Client: The target is primosomal replication protein N from Alcaligenaceae: MNHLRFQGWVVSVNPLRYSPAGVAVCEIVLQHDSTVQQASLPRQLSFEVDAIAMGDTAVLLSSLEIGQFIDIHGFIAPLRKSSSRLILHIQSFQTPNAAPNVLV

The starting nanobody is: EVQLLESGGGEVQPGGSLRLSCAASGFTVSDNPMSWYRQAPGKQREWVSTIFLSGRPLYAESVKGRFTISRDNAKNTLYLQMSSLRAEDTAVYYCAKYDIDESQFRIVVSSWGQGTLVTVKP

Backbone model:
Amino acid sequence: MNHLRFQGWVVSVNPLRYSPAGVAVCEIVLQHDSTVQQASLPRQLSFEVDAIAMGDTAVLLSSLEIGQFIDIHGFIAPLRKSSSRLILHIQSFQTPNAAPNVLV
Amino acid sequence: EVQLLESGGGEVQPGGSLRLSCAASGFTVSDNPMSWYRQAPGKQREWVSTIFLSGRPLYAESVKGRFTISRDNAKNTLYLQMSSLRAEDTAVYYCAKYDIDESQFRIVVSSWGQGTLVTVKP
Repeated sequence: MNHLRFQGWVVSVNPLRYSPAGVAVCEIVLQHDSTVQQASLPRQLSFEVDAIAMGDTAVLLSSLEIGQFIDIHGFIAPLRKSSSRLILHIQSFQTPNAAPNVLV
Repeated sequence: EVQLLESGGGEVQPGGSLRLSCAASGFTVSDNPMSWYRQAPGKQREWVSTIFLSGRPLYAESVKGRFTISRDNAKNTLYLQMSSLRAEDTAVYYCAKYDIDESQFRIVVSSWGQGTLVTVKP
């Protein structure tokens, strides 16, 4: 079992690229802010994480703008078999509704 | 009750400076990500800047290097220091509080102020 749900603000979006096999790839950086309970004590989290999507999800991800908030489903794994650095692999994401524009 | 009150808007010449304030009550500014948005006449509301829990800022490309977001925990107030103002910066500026509900996986701007008008004269 390797399932992850994660939320963050888009900090950067690399241009859409293609693997040698022709698969679309998009890399982004996310900022995460939250408060979690750890050992029954509140802990504030604030950090950046690298993320990647492939295929149709990458095409959609490539249209995101800096400052946009997203909610993702994916898994954690290294980018390469030989790497110990873990990144976020985005399988799907949503852009939750912002407050509506209100014309007074 | 959560309230946000923007102030500090006004008329300014191109190249001028203003500091906007957002006085908050009903919550602690430093416990939440906080943002500035703006809405120009005839345009949709656009994101300007966010200050994260760590105090790290993020800026829209159009304002990067000219605007500085900050907060004062003692006054429970969010600021936007604007410099090198241009005609395109003319807008009503809003501060915003995010509500991050991890159990429901939702973020919304849970509160808006009424806005403060910034006019950069031609």

Consultant: All structures here are predicted, and the outcomes are computed from them rather than measured.

Client: Numbering each chain sequentially, what do E102H and I107F do in the binder's CDR3?

Consultant: The design ranks about level with the start, which remains the working design. Position 102 has no steady contact with either side chain. I107 rests against target W9, F69 and P96, while phenylalanine keeps W9 and F69 and trades P96 for D33. Binder R106 picks up P96, so contacts seem to be redistributed without benefit.

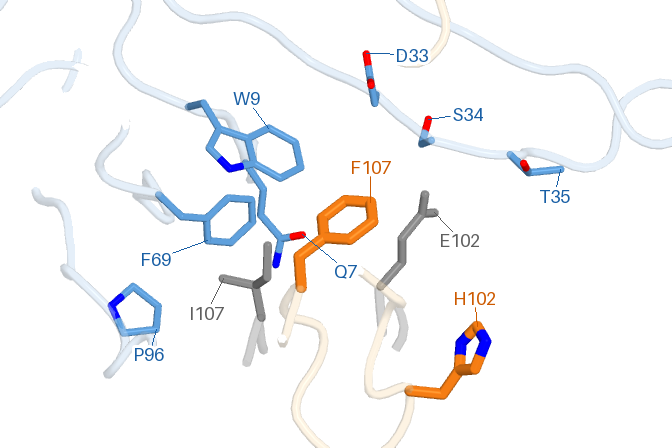
I107F and E102H, with target W9, D33, F69 and P96; old side chains are gray, new ones orange and target residues blue. Each close-up shows one of several predicted models, with close polar atoms joined by dashes; the discussion ignores those that don't recur across predictions.

Client: What about D31V in CDR1 with L53V in CDR2?

Consultant: That ranks far lower. Binder D31 normally hydrogen bonds to target Q44, and L53 holds target D33 through both packing and a backbone hydrogen bond. The mutant has no reliable pose, and the effects of the two mutations cannot be separated.

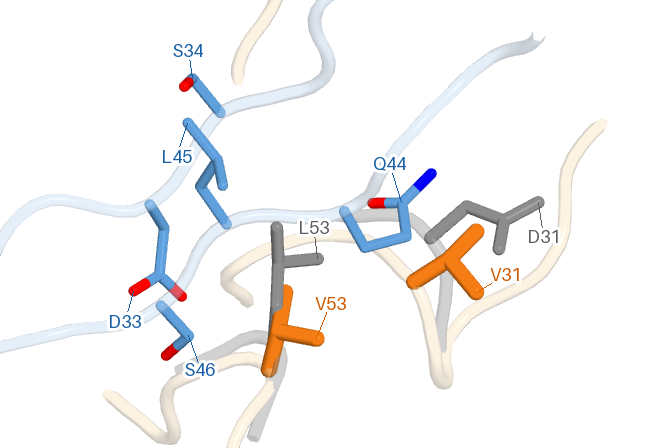
L53V and D31V near target D33, Q44 and S46.

Client: And P33E in CDR1 with R56H in CDR2?

Consultant: The pair is computed to be strongly unfavorable, with no dependable placement. In the working design, binder P33 lies against target W9 and D33, and R56 forms a salt bridge with target E48. A glutamate beside an aspartate may be repelled, though either mutation could contribute.

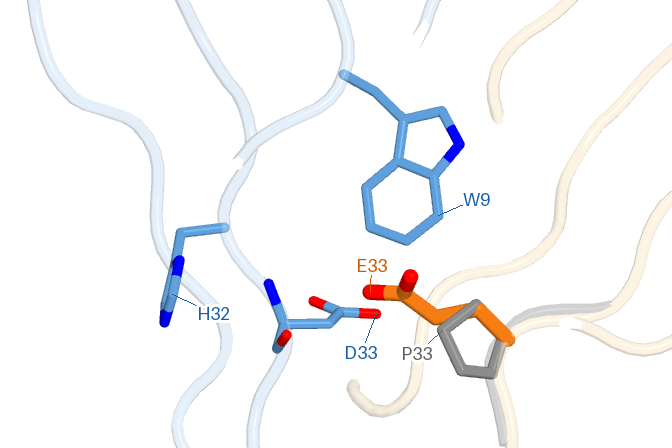
P33E laid onto the earlier pose, beside target W9, H32 and D33.

Client: How does L53N fare alone?

Consultant: It ranks far lower, and its pose is uncertain. Asparagine is close to leucine in size and could in principle keep the backbone bond to target D33, which suggests that leucine's nonpolar packing matters here.

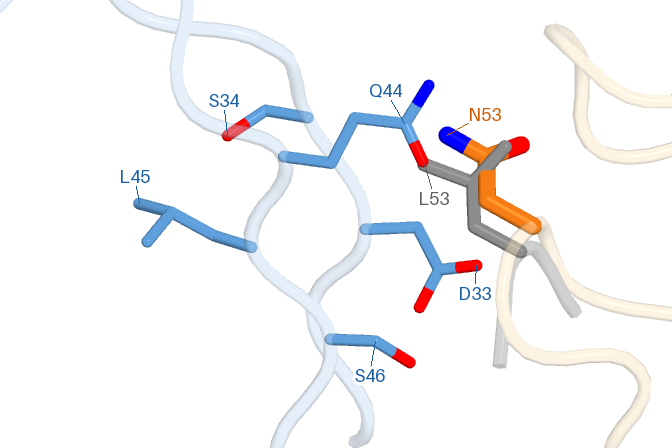
L53N beside target D33, S34 and Q44.

Client: What happens with F52L in CDR2?

Consultant: The design ranks lower. Leucine still meets target W9, Q31 and D33, but the pose shifts. Binder T50 and L58 gain packing against W9, L58 leaves target I66, and R56 moves its packing from target E48 to V11. The broad aromatic ring probably fills this site better than leucine does.

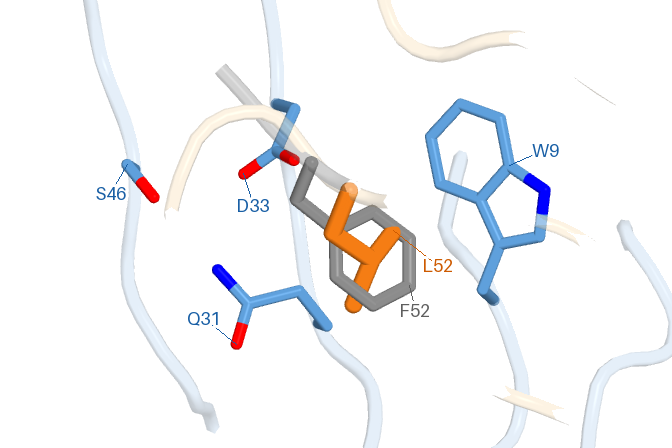
F52L among target W9, Q31, D33 and S46.

Client: And R56S, in the same loop?

Consultant: It is computed to be neutral, so the working design keeps arginine. Serine gives up the packing and salt bridge with target E48 and finds no steady replacement. That bridge apparently adds little, as is common when water competes for charged groups.

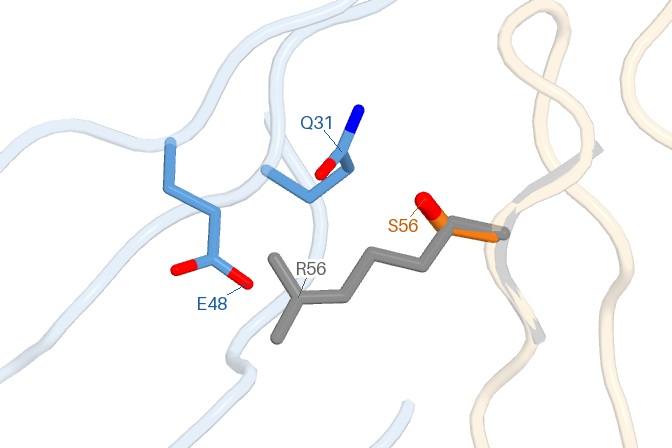
R56S with target Q31 and E48.

Client: Suppose L53N is paired with V108N in CDR3?

Consultant: This ranks far lower, with no trustworthy pose. V108 has no steady target contact to lose, whereas L53 sits against target D33. L53N alone causes a large drop, so it could account for this one.

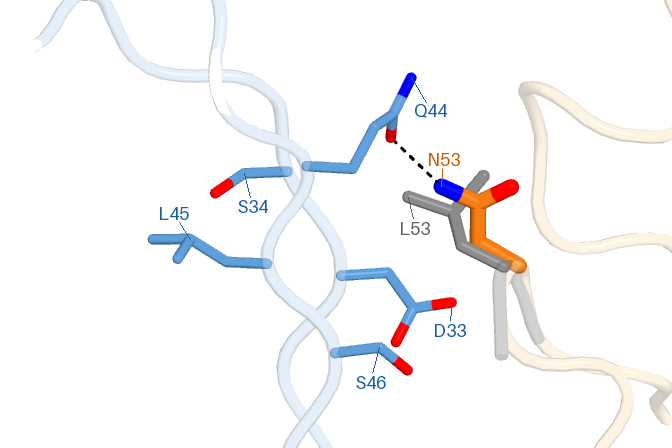
L53N near target D33, Q44 and L45.

Client: What does L58T do in CDR2?

Consultant: It is computed to be strongly unfavorable, and the binder cannot be placed with confidence. Leucine covers target V11 and I66, a hydrophobic patch. Threonine is shorter and carries a hydroxyl, so it probably covers that patch poorly.

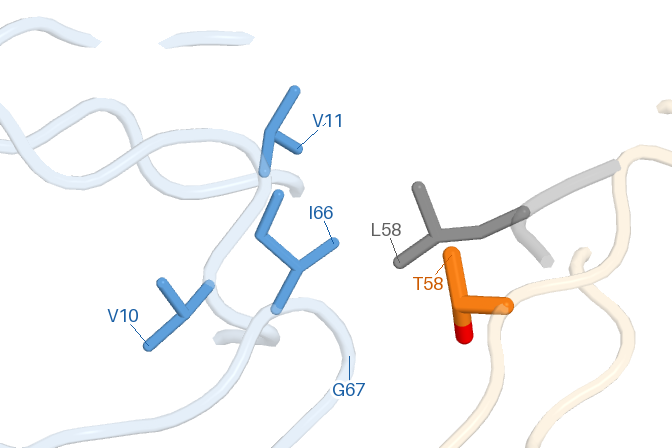
L58T beside target V10, V11, I66 and G67.

Client: How about F52T with E102Y?

Consultant: The design ranks far lower and lacks a convincing pose. Binder E102 has no steady partner, while F52 lies against target W9, Q31 and D33. Given the F52L result, losing the ring is the likelier cause, but this pair does not isolate it.

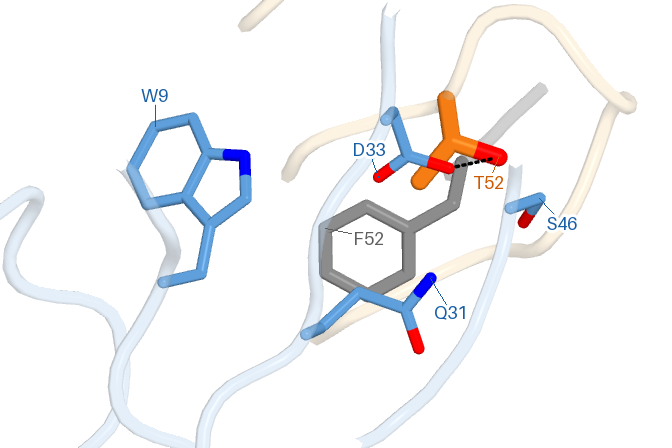
F52T with target W9, Q31 and D33.

Client: And P33I together with F105Y in CDR3?

Consultant: These are computed to be strongly unfavorable, leaving the pose unresolved. Binder P33 normally meets target W9 and D33, and F105 meets target R5 and D71. Isoleucine removes proline's backbone constraint and tyrosine adds a hydroxyl; either might disturb the fit.

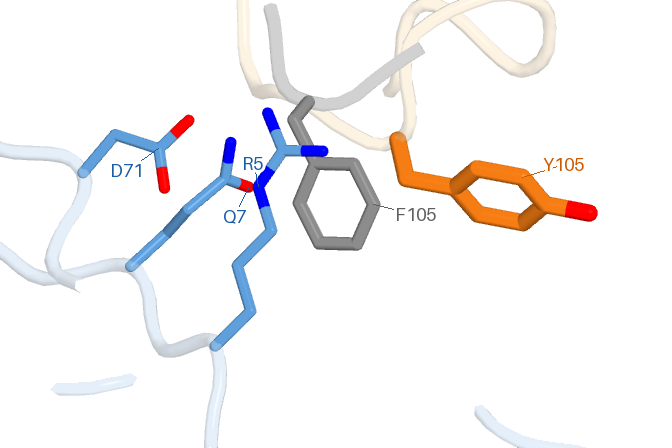
F105Y near target R5, Q7 and D71.

Client: What does P33K do by itself?

Consultant: It ranks far lower, also without a reliable pose. Lysine might seem to complement target D33, but it replaces a compact ring against target W9 with a long, flexible chain. With acidic, hydrophobic and basic replacements all in low-ranking designs, proline's shape or rigidity looks more important than charge.

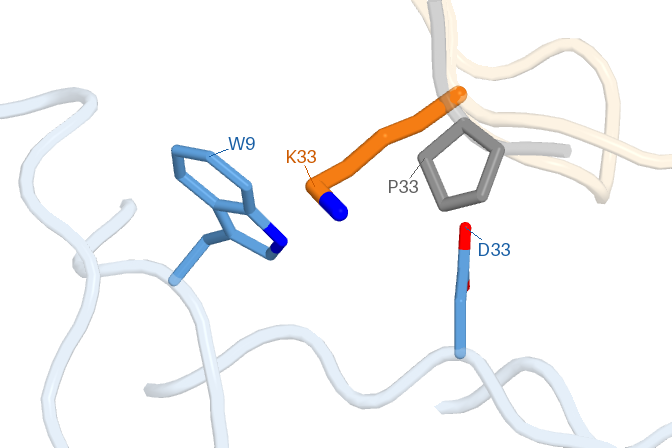
P33K beside target W9 and D33.

Client: What about L53A?

Consultant: That ranks lower. The backbone hydrogen bond to target D33 survives, but the packing against it disappears, and the pose shifts, with binder S54 settling against target S46. The drop is smaller than with asparagine, suggesting that this site tolerates a small nonpolar group better than a polar one.

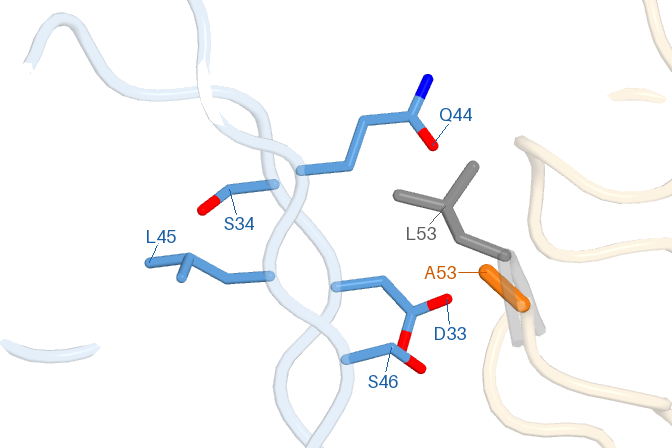
L53A with target D33, Q44 and S46.

Client: And L53D with I107Q?

Consultant: The combination is computed to be strongly unfavorable, and no pose is dependable. Aspartate would bring a negative charge close to target D33, while glutamine would put a polar group where isoleucine meets target W9, F69 and P96. Both are plausible costs.

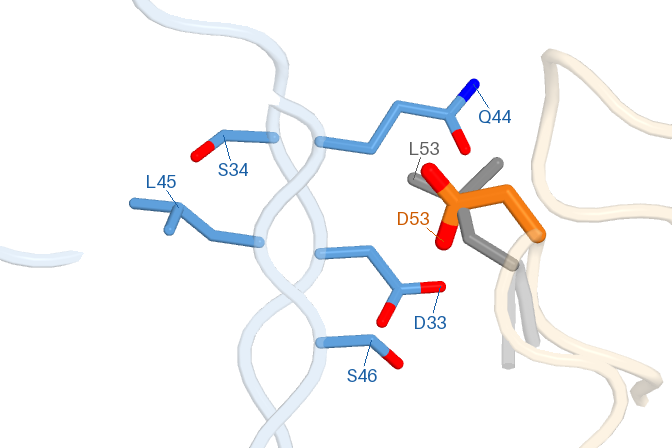
L53D laid onto the earlier pose, near target D33, S34 and Q44.

Client: What about Y98W with I107F, both in CDR3?

Consultant: This ranks higher and becomes the working design. Y98 packs against target W9, whereas tryptophan spans W9 and F69. Position 107 goes from target W9, F69 and P96 to Q7 and F69. Elsewhere, binder L53 gains target Q44, and I100 gains target D33 and S34. The larger rings may cover this aromatic surface more fully. I107F brings no gain alongside E102H, which hints at a role for tryptophan, but the credit belongs to the pair.

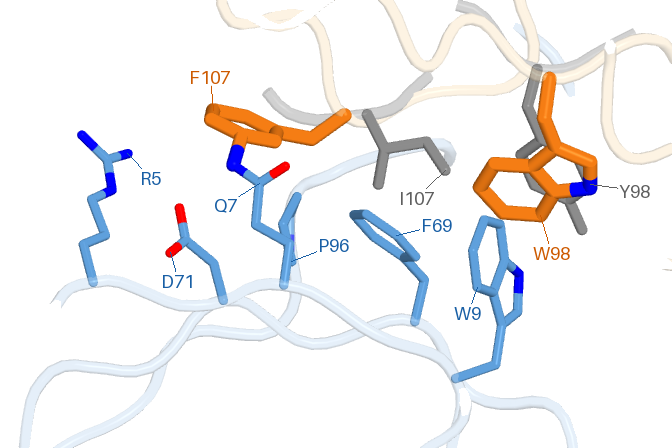
Y98W and I107F with target Q7, W9, F69 and P96.

Client: How does I100T in CDR3 fare on that background?

Consultant: It is computed to be favorable and joins the working design. Threonine loses isoleucine's packing against target D33 and S34 and has no steady contact itself. However, binder F105 gains a backbone hydrogen bond to target R5, F107 reaches target W9, and V109 meets target A98. The benefit looks indirect, with the smaller residue perhaps letting the loop settle differently.

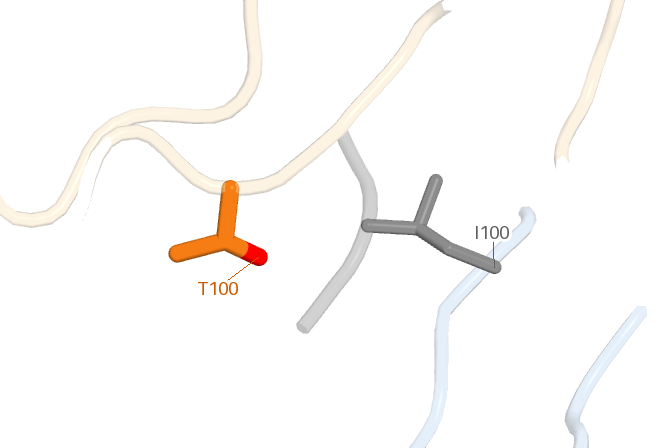
I100T with the old binder laid onto the new pose and no target residue close enough to draw.

Client: And F107I with V109P, in the same loop?

Consultant: The rank is about unchanged, and neither mutation is kept. Position 107 loses target W9 and a backbone hydrogen bond to Q7, retains F69 and gains P96. Proline loses target A98, and F105 loses its bond to target R5. In the shifted pose, binder T100 meets target S34 and hydrogen bonds to T35, while V108 reaches target P96, apparently offsetting the losses.

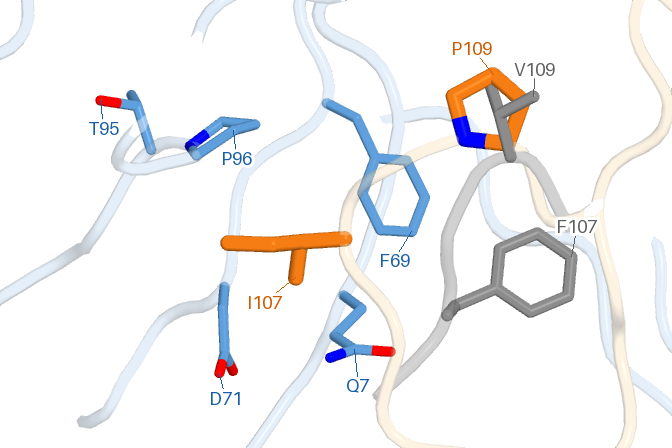
F107I and V109P, with the old binder laid onto the new pose, near target Q7, F69 and P96.

Client: What does R56L do?

Consultant: It is computed to be neutral and is not carried forward. In the working design R56 already lacks a steady target contact, and leucine makes none either. This agrees with the tolerance for serine.

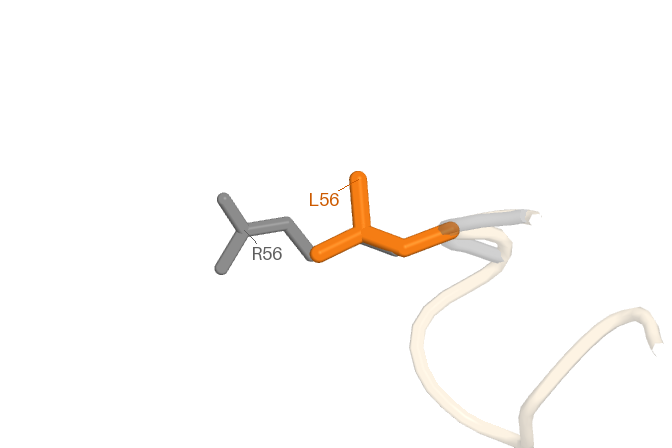
R56L, with no target residue close enough to draw.

Client: And V109I?

Consultant: It ranks about the same, so valine stays. Valine rests against target A98, while isoleucine only grazes it. The extra carbon appears to find nothing useful to fill.

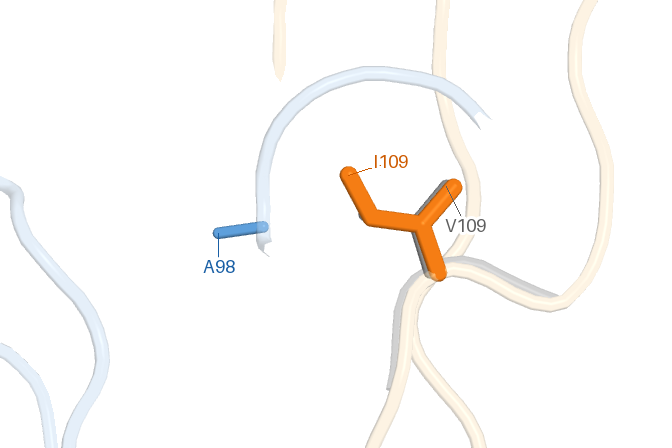
V109I beside target A98.

Client: What about S30G in CDR1 with R106D in CDR3?

Consultant: The pair is computed to be unfavorable. Position 30 only brushes target Q44 before and after. R106 lightly touches target R5, Q7, P96 and N97, whereas aspartate has no steady contact. Binder T100 gains target S34, but F107 loses target W9. That lost packing or glycine's flexibility might explain the drop; neither mutation is isolated.

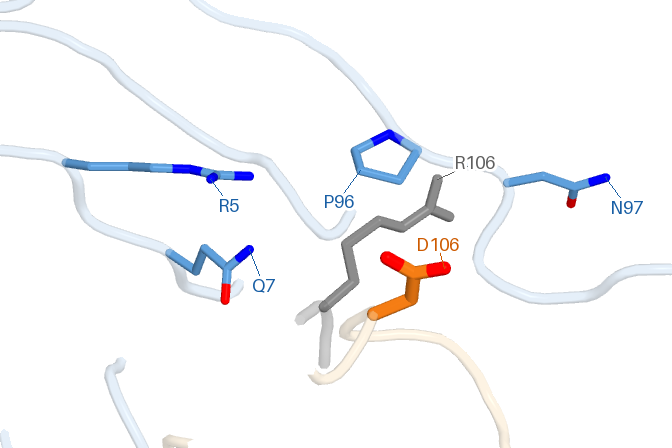
R106D near target R5, Q7, P96 and N97.

Client: Which design is best overall?

Consultant: The one carrying Y98W, I100T and I107F. It ranks far higher than the start, and its predicted interface is moderately confident. Its sequence is: EVQLLESGGGEVQPGGSLRLSCAASGFTVSDNPMSWYRQAPGKQREWVSTIFLSGRPLYAESVKGRFTISRDNAKNTLYLQMSSLRAEDTAVYYCAKWDTDESQFRFVVSSWGQGTLVTVKP

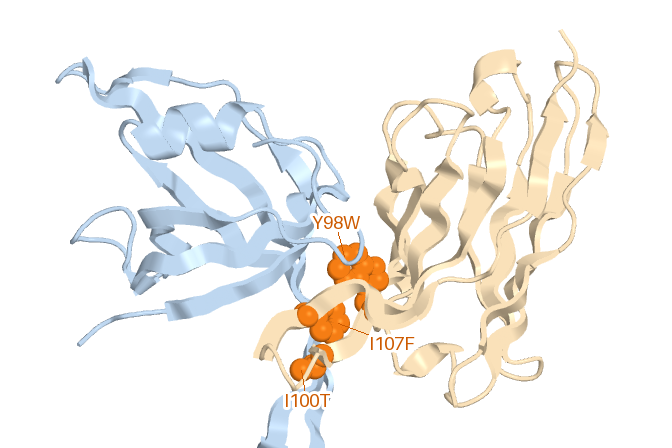
The final complex, with the target pale blue, the binder pale orange and the Y98W, I100T and I107F side chains as orange spheres.

Client: What does this target want from a binder?

Consultant: The predictions favor close packing around target W9, supplied by binder P33, T50, F52, W98 and F107, with the latter two also covering target F69. They prefer proline at 33, an aromatic ring at 52, and tryptophan at 98 paired with phenylalanine at 107, although isoleucine at 107 ranks similarly alongside V109P. Leucine is favored at 53, against target D33 and Q44, and at 58, over target V11 and I66. At 100, threonine outranks isoleucine despite making no steady contact.

Backbone hydrogen bonds link binder L53, S54, F105 and F107 to target D33, S46, R5 and Q7, respectively. Framework W47 meets target I66 and G67, and W112 meets target A98, though no mutation tests either tryptophan.

The predictions argue against replacing binder P33, shrinking 52 or 53, putting polar side chains at 53 or 58, or combining S30G with R106D. Positions 56 and 109 tolerate the mutations tried, and nonpolar fit appears to matter more than the salt bridge to target E48.